# Designing a minibinder against a Thiomicrorhabdus ArsR/SmtB transcription factor

This site on an ArsR/SmtB family transcription factor from Thiomicrorhabdus posed a mixed chemical problem. A binder had to cover nonpolar side chains on helices and loops while accommodating exposed backbone and nearby acidic residues. All structures and binding effects described here came from computation, not measurement.

Target sequence: MSELQQSAQFFKALSEPVRLRILNLLLHSDAEICVCALIEALDIPQSVISRHLAYLRKAELVQARREGVWMHYSLHAQMPTMYRSVLAEFKRGSLSEPQLKADFDKIGCVLCVSA

Starting binder, 94 residues: SLSSSLYQIRIIDERDGEVLTVIPSRPITLGELAEILKEGLKRPAVRRFLSKYGEDVTPEDLERLAKLYEKAELPYKNNPVVITRREFIKLVKQ

The starting binder laid its second strand along the target's C-terminal tail and set its N-terminal loop against target Leu25, Phe104 and Ile107. Every substitution below was in the binder, and each mutant was compared with the template, the best design up to that point.

## 1. Ile23 to Leu and Ser25 to Tyr

Strand residue Ile23 packed on target Ile107 and made a backbone hydrogen bond with Gly108, while loop residue Ser25 touched target Phe104. The mutant was predicted to bind less avidly than the template. It had no reliable pose, and neither substitution could be blamed individually.

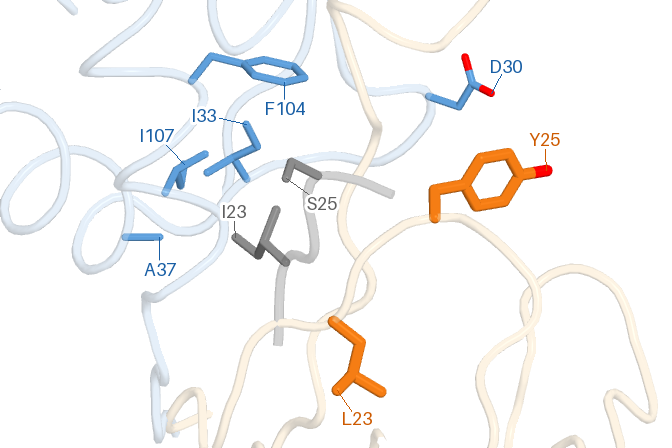
Ile23 to Leu and Ser25 to Tyr, overlaid on the template pose near target Ile33, Phe104 and Ile107, with old side chains gray, new ones orange and target residues blue. Each close-up shows one of several predicted models, with close polar atoms joined by dashes; the description keeps to bonds found in a majority of the models.

## 2. Ile23 to Lys

Here the residue resting on target Ile107 was changed alone. Carrying Lys23, the binder was expected to attach less firmly. No dependable pose emerged, plausibly because this nonpolar patch offered nothing to offset a buried charge.

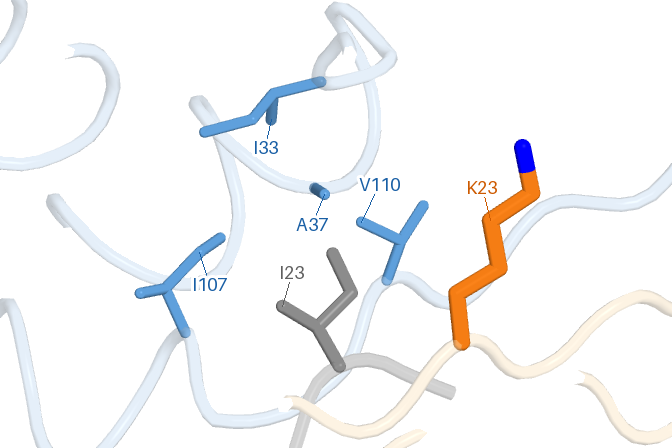
Ile23 to Lys, with target Ile33, Ala37, Ile107 and Val110.

## 3. Val19 to Pro and Ser25 to Asn

Val19, in the second strand, made a backbone hydrogen bond with target Ser114, and Ser25 lay against target Phe104. The pair made for a better predicted binder and became the template. Asn25 kept its packing and added a hydrogen bond to the Phe104 backbone. Pro19, lacking an amide hydrogen, lost the Ser114 bond and only brushed target Trp70 and the tail. Either substitution could have driven the gain.

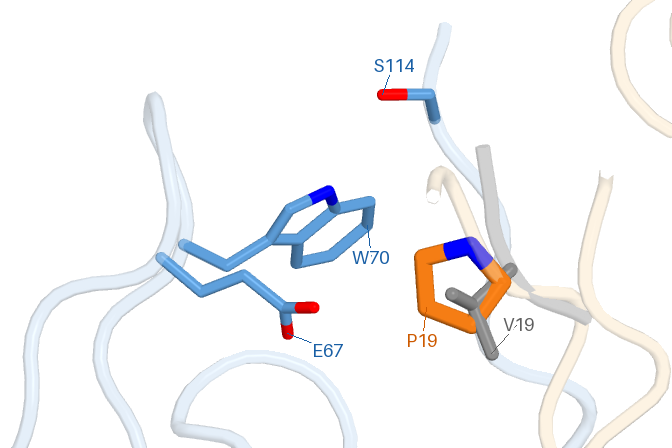
Val19 to Pro, with target Glu67, Trp70 and Ser114.

## 4. Ser4 to Gln and Thr21 to Ile

Loop residue Ser4 grazed target His28, Leu95 and Phe104, and Thr21 paired its backbone with target Cys112. This mutant was predicted to bind far less avidly. It could not be placed with confidence. Added bulk at either position might have disturbed the fit.

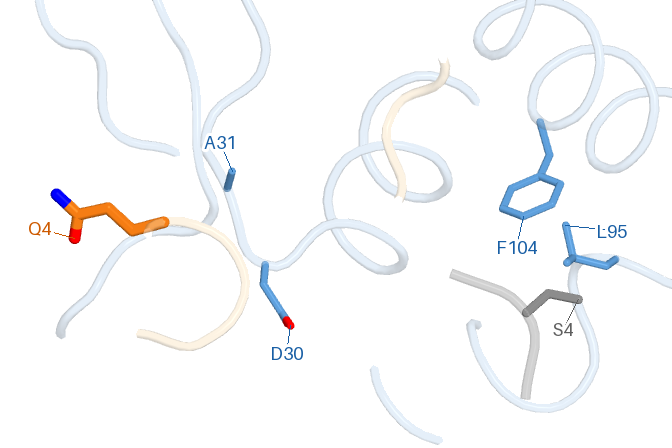
Ser4 to Gln, overlaid on the template pose near target Asp30, Leu95 and Phe104.

## 5. Leu2 to Gln and Leu37 to Ser

Leu2, in the N-terminal loop, had no lasting target contact, and Leu37, in the first helix, only skimmed target Leu111. With both replaced, the binder was expected to attach much less firmly. The pose became uncertain. Such sparse contacts did not explain the loss, though Leu37 may have supported the binder's own fold.

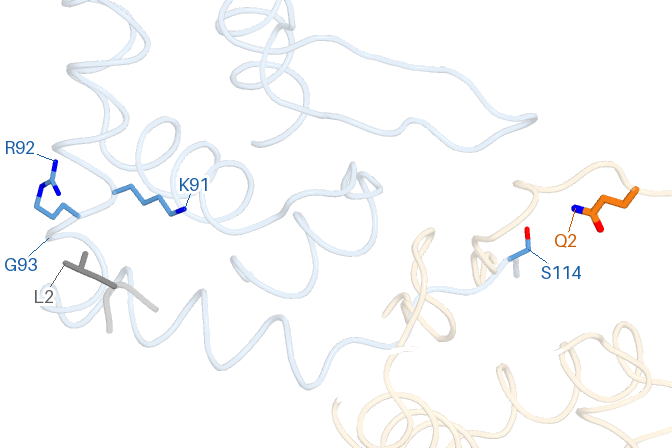
Leu2 to Gln, overlaid on the template pose, with target Lys91, Arg92, Gly93 and Ser114.

## 6. Pro24 to Arg

Pro24, at the end of the second strand, scarcely reached target Gly108. Arginine made for a far better predicted binder and was carried forward. It hydrogen-bonded to the backbone of target Gly108, Cys109 and Val110 and packed on Cys109. Binder Ile23 also gained packing and a backbone bond with Val110. Arginine's donors probably suited the exposed carbonyls, and removing proline may have eased strand pairing.

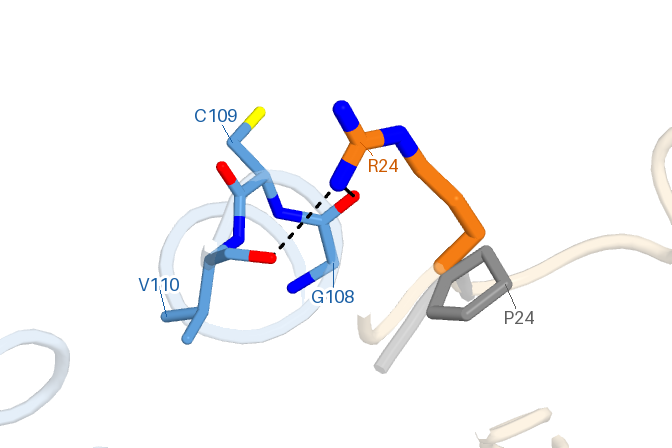
Pro24 to Arg, with target Gly108, Cys109 and Val110.

## 7. Thr21 to Ser

Thr21 held the strand to target Cys112 through its backbone. The serine mutant was predicted to bind less avidly than the template. That bond survived, but binder Arg48 lost its bond to the target Ala115 backbone. Threonine's branched side chain may have steadied the strand better.

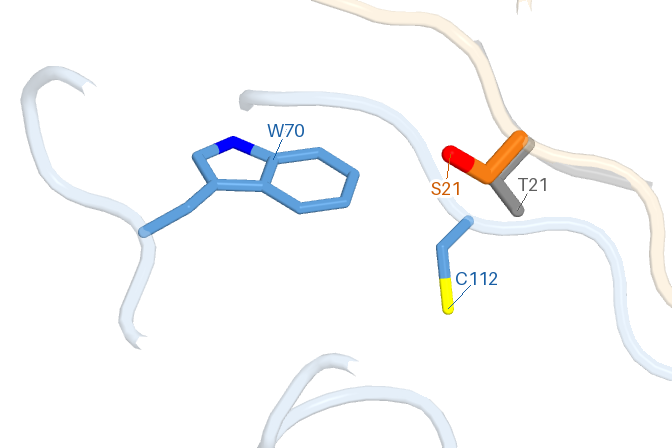
Thr21 to Ser, with target Trp70 and Cys112.

## 8. Leu6 to Met and Pro19 to Thr

Loop residue Leu6 packed among target His28, Ser29, Phe104 and Ile107 and made a backbone bond with His28. Pro19 by now rested on target Trp70. Carrying both substitutions, the binder was expected to attach far less firmly. Met6 reached target Leu25 but lost the His28 bond. Thr19 restored pairing with Ser114, yet the Trp70 contacts of both position 19 and binder Glu18 disappeared. Losses at either site could have contributed.

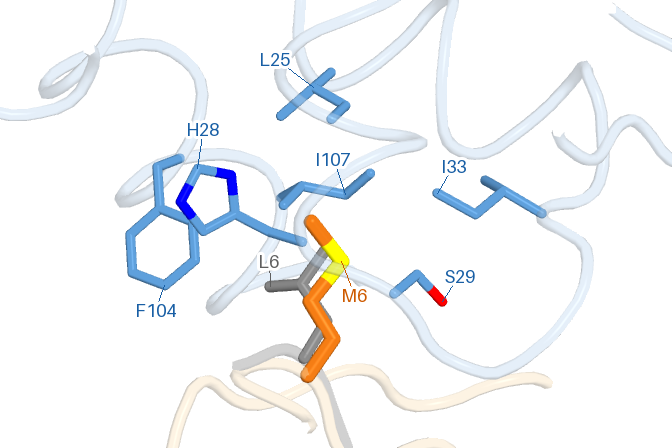
Leu6 to Met, with target Leu25, His28, Phe104 and Ile107.

## 9. Leu6 to Lys and Val22 to Gly

Leu6 occupied the pocket beside target Phe104, while strand residue Val22 lightly touched target Val110 and Leu111. These substitutions made for a much worse predicted binder, with no trustworthy pose. A charge in a largely nonpolar pocket and a flexible glycine within the strand were both plausible causes.

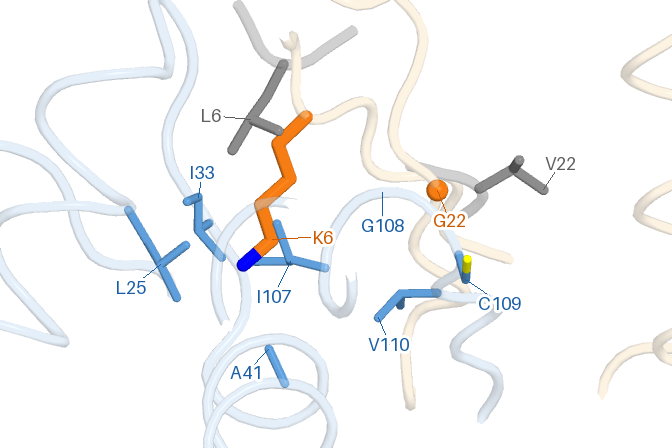
Leu6 to Lys and Val22 to Gly, overlaid on the template pose near target Leu25, Ile107 and Val110.

## 10. Leu6 to Tyr

The leucine between target His28, Phe104 and Ile107 was next replaced alone. The mutant was predicted to bind less avidly. Tyr6 kept the same packing partners but lost the His28 backbone bond, and binder Arg24 and Asn25 lost contacts with target Gly108. The ring was probably too large to sit there without displacing the backbone.

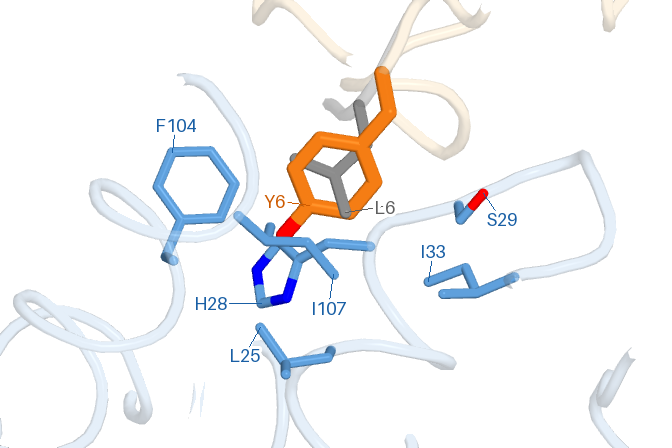
Leu6 to Tyr, with target Leu25, His28, Phe104 and Ile107.

## 11. Leu6 to Ile and Ile23 to Tyr

Leu6 sat against target His28 and Phe104, and Ile23 packed on target Ile107 and Val110. With both substitutions, the binder was expected to attach more firmly, and this became the template. Ile6 kept the His28 bond and added target Leu25. Tyr23 retained its predecessor's contacts, reached target Ile33, Cys34 and Ala37, and hydrogen-bonded to the Cys34 backbone. Fuller packing at the two sites apparently outweighed Arg24's lost contacts with Cys109 and Val110, although the credit could not be divided.

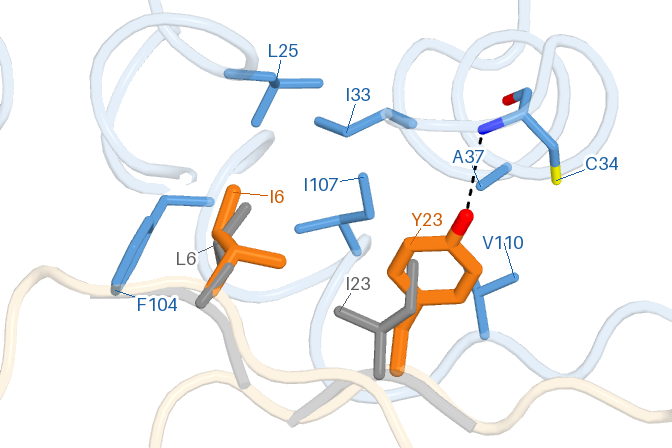
Leu6 to Ile and Ile23 to Tyr, with target Leu25, Ile33, Cys34, Ala37 and Ile107.

## 12. Ile6 to Met and Tyr23 to Ile

Ile6 packed around target Leu25 and Phe104, while Tyr23 bridged target Cys34 and Val110. The pair made for a worse predicted binder. Met6 added target Ile33 but lost the His28 bond, and Ile23 fell short of Ile33, Cys34 and Ala37. Arg24's recovered contacts with Cys109 and Val110 evidently did not compensate.

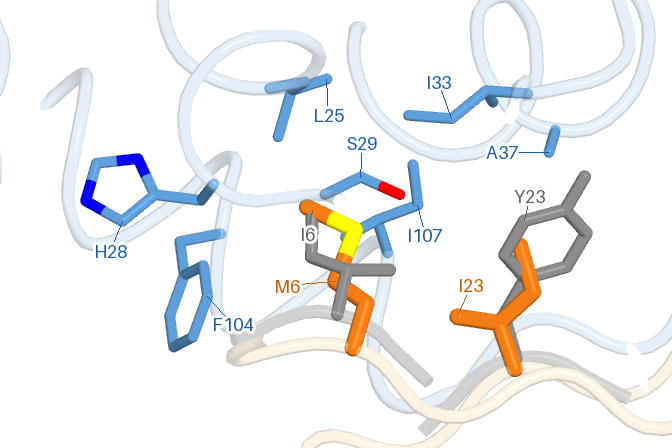
Ile6 to Met and Tyr23 to Ile, with target Leu25, His28, Ile33, Ala37 and Ile107.

## 13. Gln8 to Glu

Gln8, in the first strand, hydrogen-bonded to the backbone of target Glu32. The glutamate mutant was predicted to bind less avidly. Glu8 made only glancing contact with target Ala31 and Glu32, probably because it lacked the amide donor and brought negative charge toward an acidic loop.

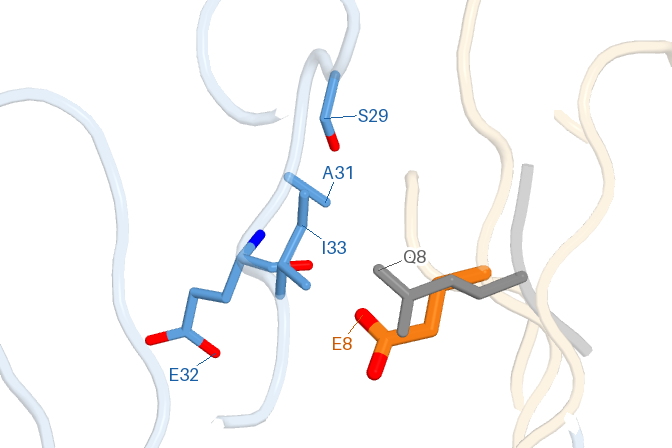
Gln8 to Glu, with target Ser29, Ala31, Glu32 and Ile33.

## 14. Tyr23 to Leu and Ala45 to Asn

Tyr23 reached across to target Ile33 and Cys34, and Ala45, in the second helix, packed on target Ala115. Carrying both substitutions, the binder was expected to attach less firmly. Leu23 kept Ala37, Ile107 and Val110 but gave up Ile33 and Cys34, while Asn45 added target Val113. The missing ring and hydroxyl were a likely cause, though Asn45 was never tested separately.

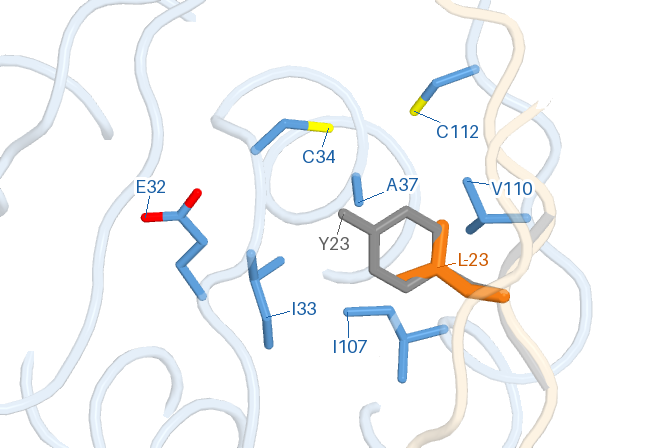
Tyr23 to Leu, with target Ile33, Cys34, Ala37, Ile107 and Val110.

## 15. Ile6 to Met

Ile6, packed among target Leu25, His28, Phe104 and Ile107, was now changed alone. Methionine made for a worse predicted binder. It kept the His28 bond this time and gained target Ile33, but lost Phe104. A compact, branched side chain seemed to suit the pocket better than a long, flexible one. This result also meant that mutant 12 could not establish the value of Tyr23.

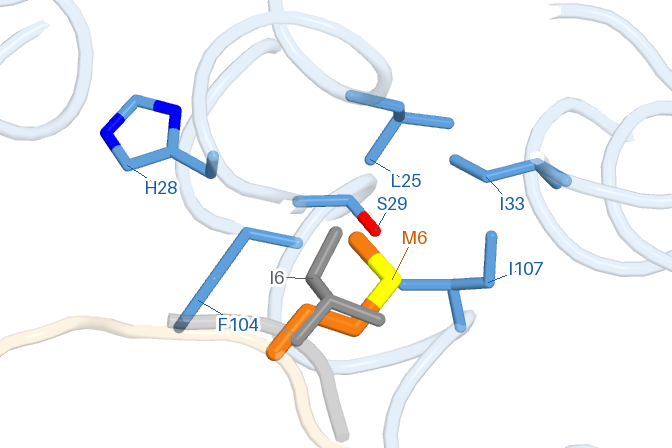
Ile6 to Met, with target Leu25, His28, Ile33, Phe104 and Ile107.

## 16. Leu20 to Ile and Arg43 to Glu

Strand residue Leu20 packed on target Leu111 and Val113, and loop residue Arg43 hydrogen-bonded to the Leu111 backbone. The mutant was predicted to bind less avidly. Ile20 kept both partners, but Glu43 made no persistent contact, and binder Glu18 and Pro19 lost target Trp70. Removing arginine's donors was a plausible cause, although Ile20 might also have shifted the strand.

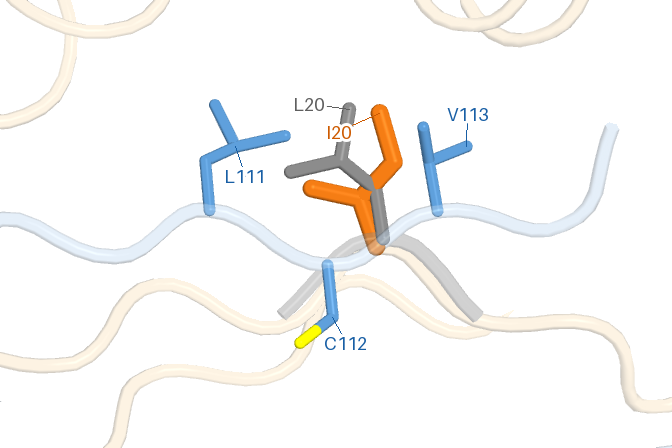
Leu20 to Ile, with target Leu111, Cys112 and Val113.

## What this target wants

The best design was mutant 11, which carried Leu6 to Ile, Val19 to Pro, Ile23 to Tyr, Pro24 to Arg and Ser25 to Asn. It was predicted to bind far better than the starting design, with a confidently modelled interface.

Final binder: SLSSSIYQIRIIDERDGEPLTVYRNRPITLGELAEILKEGLKRPAVRRFLSKYGEDVTPEDLERLAKLYEKAELPYKNNPVVITRREFIKLVKQ

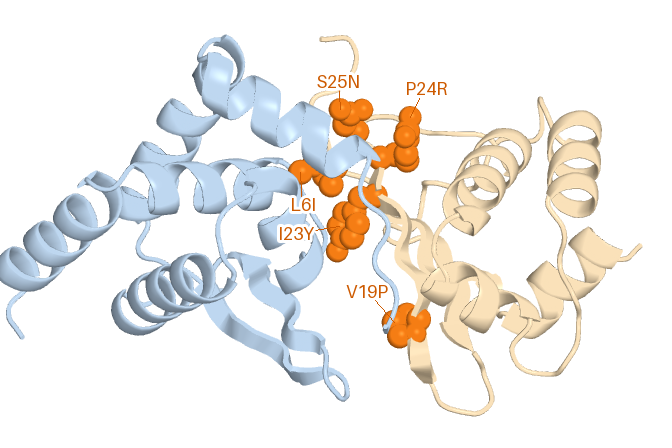
The final complex, with the target pale blue, the binder pale orange and side chains that differ from the start as orange spheres.

The predictions favored a binder strand paired with the target's tail, Thr21 against Cys112 and Tyr23 against Val110. Binder Leu20, Val22, Val46 and Phe49 supplied nonpolar cover for target Leu111 and Val113. Position 6 called for a branched aliphatic side chain in the pocket by target Leu25, Phe104 and Ile107, and position 23 appeared to suit a ring whose hydroxyl could reach target Cys34.

Hydrogen-bond donors facing the target backbone were also favored. Arg24 gave the only isolated gain, Gln8 outperformed glutamate, and Asn25 and Arg43 fitted the same pattern. The evidence for those last two, and for Pro19 against target Trp70, came only from paired substitutions.

The predictions argued against Met or Tyr at binder position 6, Glu at 8, Ser at 21, Lys at 23 and Pro at 24. Lys6, Ile21, Gly22, Leu23, Ser37 and Glu43 also warranted caution, although each was tested only alongside another change.